# Design review: a minibinder for a Deinococcus DUF2171 protein

The target is a DUF2171 domain-containing protein from Deinococcus sp., possibly a single domain of it.

Target sequence: MTNNDMGQSGMEAVDKALDQELRDAITEHLQVKDSNGEHVGTVDHMDGDRVKLTRSDSVDGQHHYLNLSDVKSADAVAVYLEKPRAELDFQTE

Starting binder sequence: MNLVFMYKVPEQDKDGNMFFRLAYRDKNSGKEVWVDGYYDKKNILTVKAYLPDNGKRIEIYKETKNIKVKGYSLEDAFKEFEKIALKIVALLQ

The two are predicted to dock like this:
């Protein structure tokens, strides 16, 4: 019995995880901006399906992670996120 | 320009290479200015200033300095970077 309970948002997250062009654009030292254009972190490196952020501009001195599903796009200046800071899930693994 | 500080990044990777940024926003235009630094075990500090805009970054300054930081300390290397970076920021205002 196959349980395919992924909604539209879940399918988009899987598509982004497989998007090699997006992954290649997420490079170290890029600024990370939320949907309002506010700085929320700096890229350390891609860590699997998550973007690892540097410790230096974190609130607690630890690396935080964002799911690739939260990334809208990236260019030579920044990673642009889908949501405002308050709606983002900053993980601390 | 009327530059307001945004964020800083003192970071060291697993190979000991160091990356620094002081990032500013021009209060009048909203455009950003980055001053980035790179320091390695060859005792070479490279400082570059960028205008990130429209998905690209334009290098507007570069300086390279041979300087030995006692103990190869991230904190002390960042202080040497800051000396150069703050002079550049002052010249842009």
């Amino acid at each position: 019995m196959t349980n395919n309970d992924m909604g539209q948002s879940g399918m988009e997250a899987v598509d982004k995880a497989l998007d090699q062009e997006l992954r290649d654009a997420i490079t170290e030292h890029l600024q990370v901006k939320d949907s309002n254009g506010e700085h929320v972190g700096t890229v350390d490196h891609m860590d699997g399906d998550r973007v690892k952020l540097t410790r230096s501009d974190s609130v607690d001195g630890q690396h935080h992670y964002l799911n690739l599903s939260d990334v809208k796009s990236a260019d030579a200046v920044a990673v642009y996120l889908e949501k405002p800071r308050a709606e983002l899930d900053f993980q601390t693994e | 320009m009327n530059l307001v500080f945004m964020y800083k990044v003192p970071e060291q990777d697993k190979d000991g290479n160091m990356f620094f940024r002081l990032a500013y926003r021009d209060k009048n235009s909203g455009k950003e200015v980055w001053v980035d630094g790179y320091y390695d075990k060859k005792n070479i500090l490279t400082v570059k200033a960028y205008l990130p805009d429209n998905g690209k970054r334009i290098e507007i300054y570069k300086e390279t300095k041979n300087i030995k930081v006692k103990g190869y300390s991230l904190e002390d290397a960042f202080k040497e970077f800051e000396k150069i970076a703050l002079k550049i920021v002052a010249l842009l205002q």

Every structure and binding outcome here is computed, and none is measured.

## 1. T46I

The T46I variant's predicted binding falls far short of the running best, which is the starting design. Binder T46, on strand 4, has no steady contact with the target, yet with isoleucine there the complex cannot be modelled reliably. The contacts do not explain this. Losing the hydroxyl may disturb the binder's own structure, and the replacement is dropped.

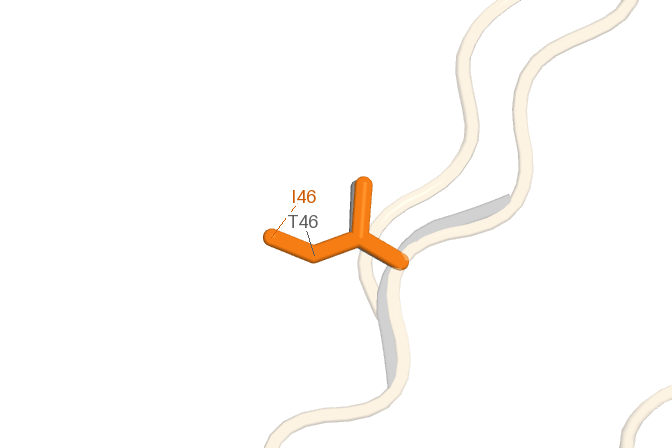
T46I laid onto the earlier design's pose, with the old side chain gray, the new one orange and no target residue (blue in these close-ups) near enough to draw. Dashes in these pictures mark polar contacts in a single prediction; some don't hold up in repeat predictions, and the text doesn't count them.

## 2. Y7N

The binder receives Y7N, and the predicted outcome for binding is a steep decline. On binder strand 1, Y7 rests against target Q31 and H39, whereas the asparagine variant has no dependable placement on the target. A short amide probably cannot cover the surface that the ring does, so tyrosine stays.

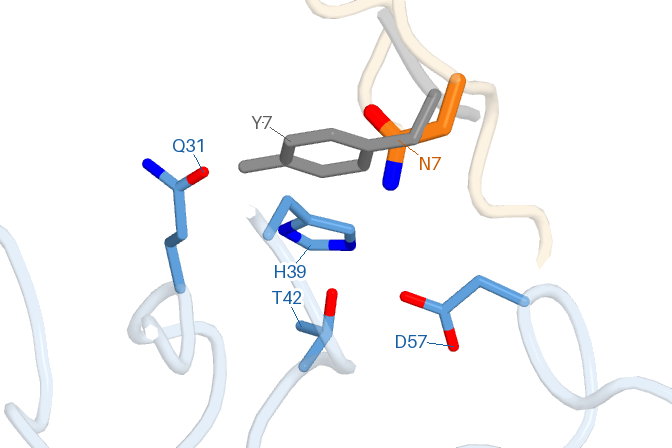
Y7N laid onto the earlier design's pose, beside target Q31, H39, T42 and D57.

## 3. Y7T/P52K

As a result of Y7T/P52K, predicted affinity drops sharply, and the binding geometry becomes uncertain. Threonine removes the ring that meets target Q31 and H39. On binder strand 4, lysine puts a long, charged side chain where proline touches the nonpolar target V77. Either could be responsible, and neither is kept.

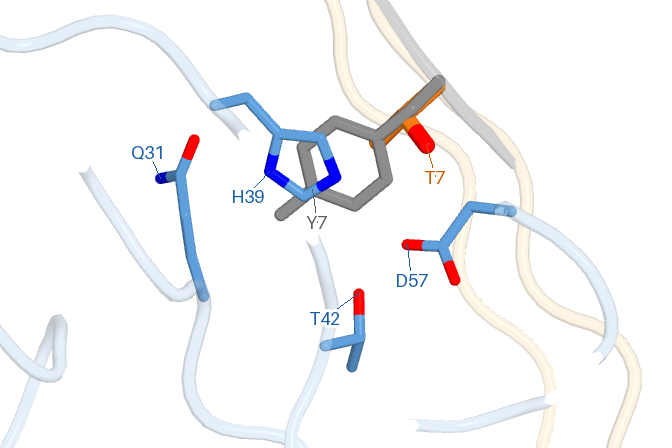
Y7T from this pair, laid onto the earlier design's pose near target Q31, H39, T42 and D57.

## 4. Y7M

The Y7M variant badly underperforms the running best in predicted binding. Methionine is long and hydrophobic, but it yields no trustworthy model of the complex. This suggests that target Q31 and H39 need more than a nonpolar neighbor, perhaps the flat, rigid face of tyrosine. The starting design remains the running best.

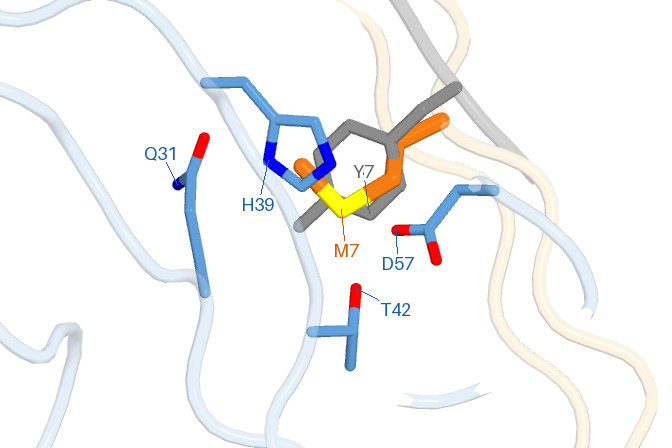
Y7M laid onto the earlier design's pose, with target Q31, H39, T42 and D57.

## 5. V9F/E11H

Binder strand 1 takes V9F/E11H, and modelled binding suffers a large decline. Beforehand, V9 sits against target T42, while E11 touches target T54 and lies near the similarly charged D44. Histidine should ease that repulsion, but the variant finds no reliable fit. Phenylalanine may be too bulky, or the glutamate may be useful despite its charge. Both replacements are discarded.

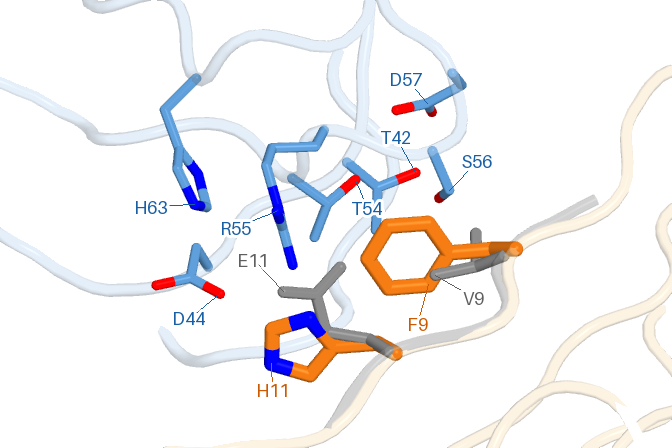
V9F/E11H laid onto the earlier design's pose, among target T42, D44, T54, R55, S56, D57 and H63.

## 6. F19H

With F19H, expected affinity decreases greatly. F19, on binder strand 2, lies against target H29, and with histidine in its place the binder's position on the target is unresolved. Histidine is aromatic too, so the contact seems to depend on the larger, less polar phenyl ring, which is retained.

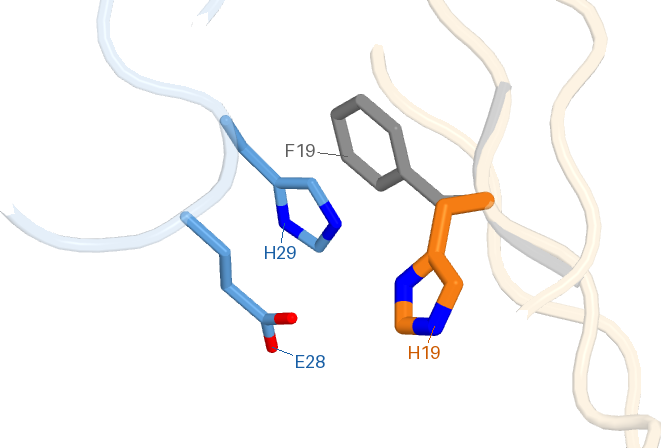
F19H laid onto the earlier design's pose, next to target E28 and H29.

## 7. P52G

The P52G variant's predicted binding outperforms the running best. Glycine gives up most of proline's contact with target V77. Elsewhere, binder E11 gains hydrogen bonds to target S56, including its backbone. A more flexible strand 4 may let the binder settle into a better position, although the link between the two sites is an inference. P52G is carried forward.

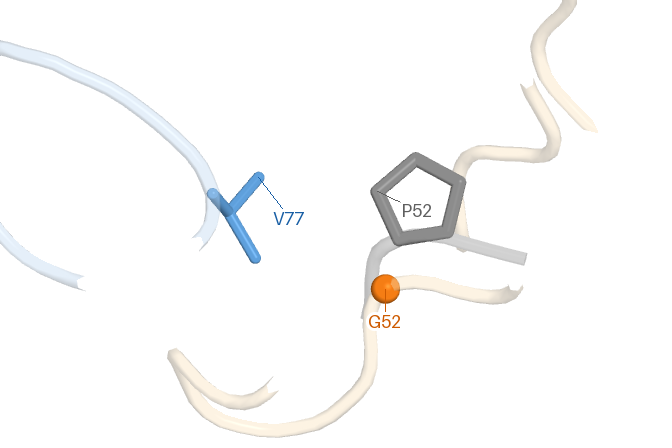
P52G beside target V77.

## 8. F19T

The running best is given F19T, and the computed outcome for binding is a severe decline. Threonine hardly reaches target H29. Binder R21 now leans against that histidine, but evidently does not make up for the missing ring. A small polar side chain appears to leave too much of H29 uncovered, so F19 stays.

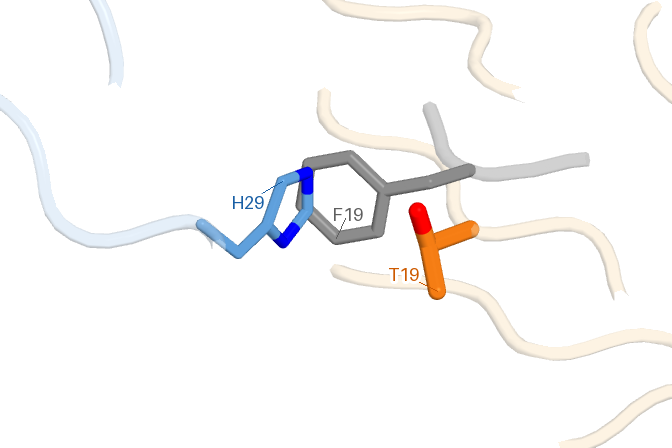
F19T beside target H29.

## 9. P10A

As a result of P10A, predicted affinity increases. Proline on binder strand 1 simply rests on target S56, whereas alanine forms a hydrogen bond to it through the binder's backbone. Neighboring E11 also gains a hydrogen bond to the backbone of target R55. Removing proline frees an amide NH and relaxes the chain, which plausibly suits this polar target loop. P10A joins P52G in the running best.

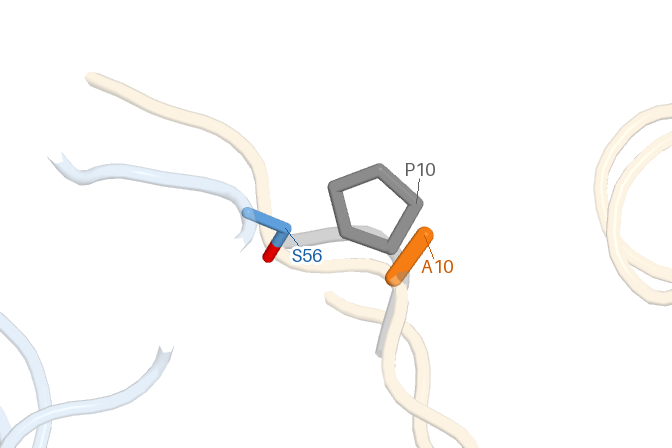
P10A beside target S56.

## 10. M6Y/A10L

The M6Y/A10L variant's predicted binding roughly parallels the running best. On binder strand 1, M6 only grazes target Q31 and H39, while tyrosine lies against H39 and forms a hydrogen bond with its backbone. Leucine at position 10 keeps the backbone bond to target S56. The added contacts bring no clear net gain, and neither replacement is carried forward.

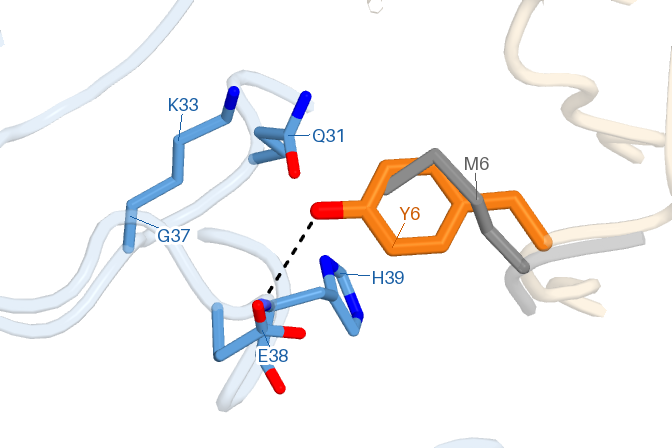
M6Y from this pair, with target Q31, K33, G37, E38 and H39.

## 11. A10Q/E32D

The binder takes A10Q/E32D, and the predicted outcome for binding is an improvement. Glutamine preserves the backbone hydrogen bond to target S56. On binder strand 3, aspartate keeps glutamate's hydrogen bond to target Q31 and its salt bridge with target K33, while binder Y7 gains a hydrogen bond to Q31.

The shorter acid may hold this polar cluster in a better arrangement, but the benefit cannot be assigned to either replacement alone. Both enter the running best.

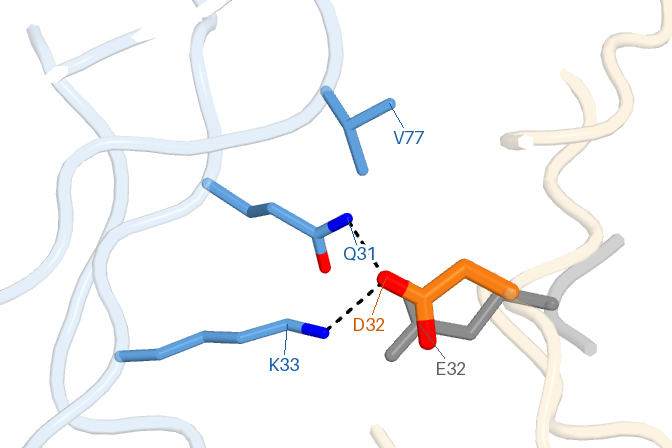
E32D from this pair, with target Q31, K33 and V77.

## 12. V9N/E11T

Following V9N/E11T, computed affinity falls steeply, and no convincing complex emerges. In the running best, binder V9 nestles against target T42 and D57. Binder E11 touches T54 and makes hydrogen bonds to the target loop at R55 and S56. Asparagine makes position 9 polar, and threonine is probably too short to reproduce the glutamate's bonds. Their effects cannot be separated, and both are dropped.

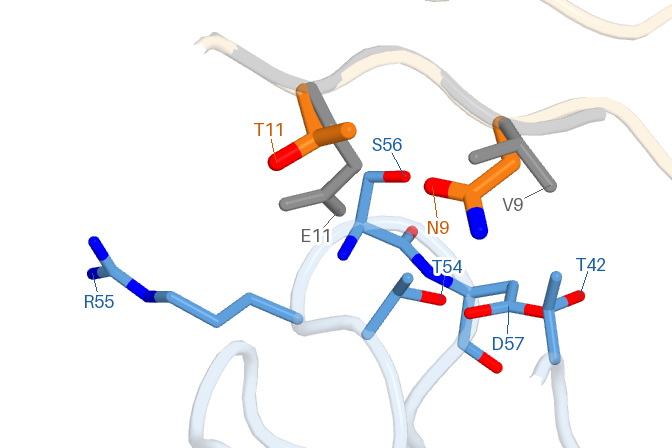
V9N/E11T laid onto the earlier design's pose, near target T42, T54, R55, S56 and D57.

## 13. F19L

The F19L variant trails the running best by a wide margin in predicted binding. Leucine keeps the binder position hydrophobic, yet the complex can no longer be placed with any certainty. Taken with the histidine and threonine results, this suggests that target H29 favors a side chain that is both broad and nonpolar. F19 is kept.

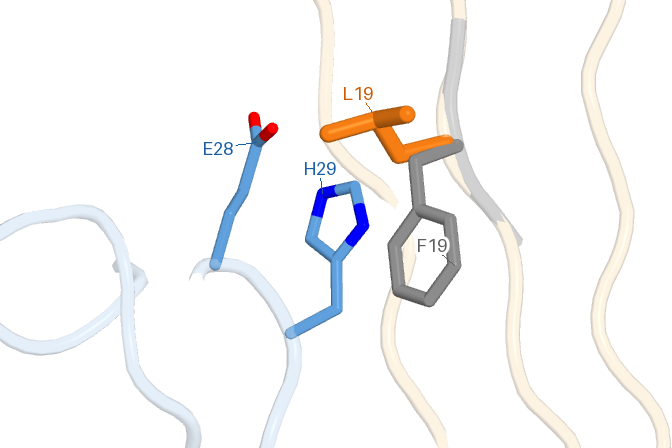
F19L laid onto the earlier design's pose, by target E28 and H29.

## 14. R57F

R57F is made on binder strand 5, and the modelled outcome for binding is a large decline. Arginine touches target A76 and donates a hydrogen bond to its backbone. Phenylalanine contacts both A76 and V77 but cannot make that bond, and binder Y7 also loses its bond to target Q31. The extra nonpolar contact seems a poor trade for these polar ones, so arginine stays.

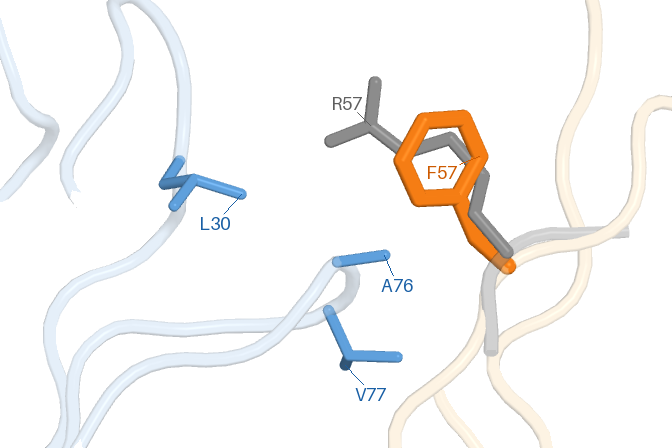
R57F with target L30, A76 and V77.

## 15. Y7I

As a result of Y7I, predicted affinity decreases heavily. Isoleucine still touches target H39 and also meets target D57, but it lacks tyrosine's hydrogen bond to Q31. Binder V9 loses its contact with target T42, and binder D32 loses its bond to Q31. The tyrosine therefore appears to support neighboring contacts as well as its own, and it is retained.

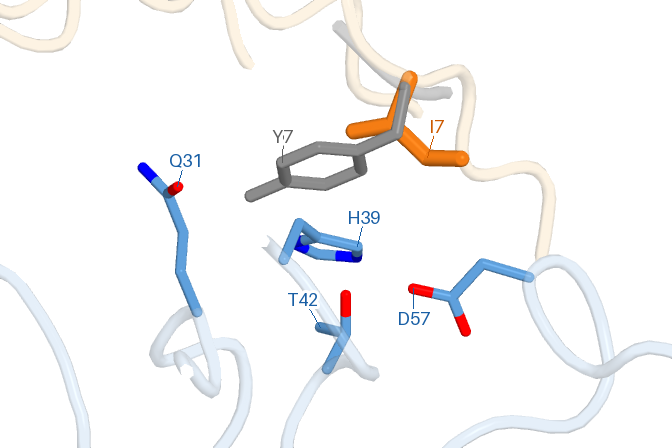
Y7I with target Q31, H39, T42 and D57.

## 16. K8Q

The K8Q variant's predicted binding is about level with the running best. On binder strand 1, lysine and glutamine alike only brush target S56 and D57. The positive charge seems to contribute little, even with an aspartate in the vicinity. The running best keeps K8.

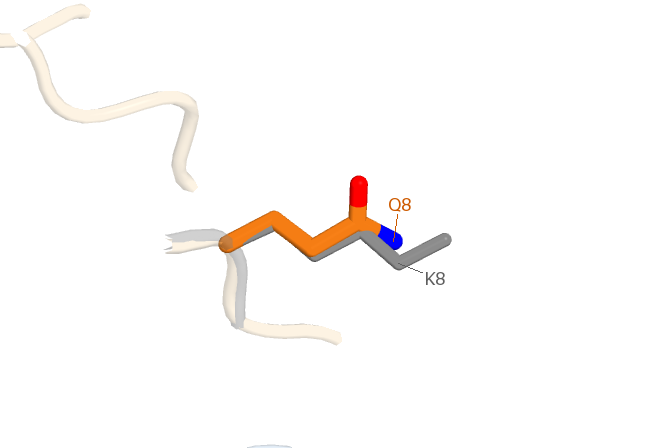
K8Q, with no target residue near enough to draw.

## The best design and what the target favors

The overall best is design 11, which differs from the start by P10Q/E32D/P52G. Its predicted binding is far better than the starting design's, and its interface is modelled with confidence.

Final binder sequence: MNLVFMYKVQEQDKDGNMFFRLAYRDKNSGKDVWVDGYYDKKNILTVKAYLGDNGKRIEIYKETKNIKVKGYSLEDAFKEFEKIALKIVALLQ

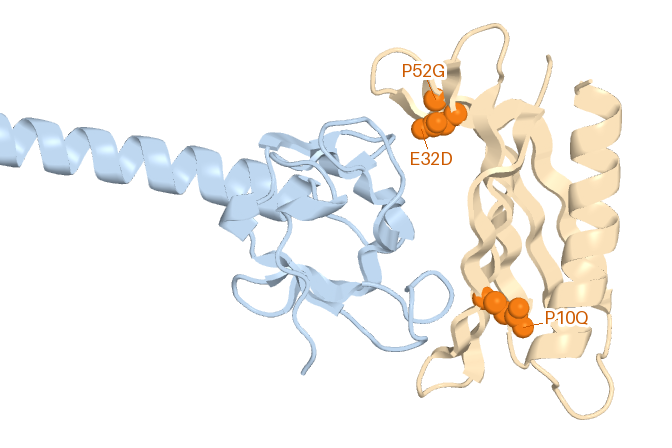
The whole final complex, with the target pale blue, the binder pale orange and the side chains that differ from the start as orange spheres.

The predictions favor two aromatic anchors on the binder: tyrosine at 7, against target Q31 and H39, and phenylalanine at 19, against target H29. Every smaller or aliphatic substitute tried at these positions fares much worse. They also favor an acid at binder 32 for target Q31 and K33, with aspartate in the best design, and arginine at binder 57 to reach the backbone of target A76.

Along the target's T54 to D57 loop, the models prefer a binder backbone that is free to form a hydrogen bond at position 10, where alanine, leucine and glutamine all do so. Compact, nonpolar V9 and long, acidic E11 are best kept despite the nearby target D44, though they have only been replaced together. Glycine is preferred to proline at binder 52.

Other binder contacts are present but untested: R21 with the backbone of target H29, R25 with that of G37, G55 with that of A76, and W34 against V77. R25 also lies near the like charge of target K33.

The predictions argue against proline at binder 10, against losing either aromatic anchor, and against trading the hydrogen bond at 57 for hydrophobic bulk. They also disfavor isoleucine at 46, which shows that a position with no steady target contact is not necessarily free to change.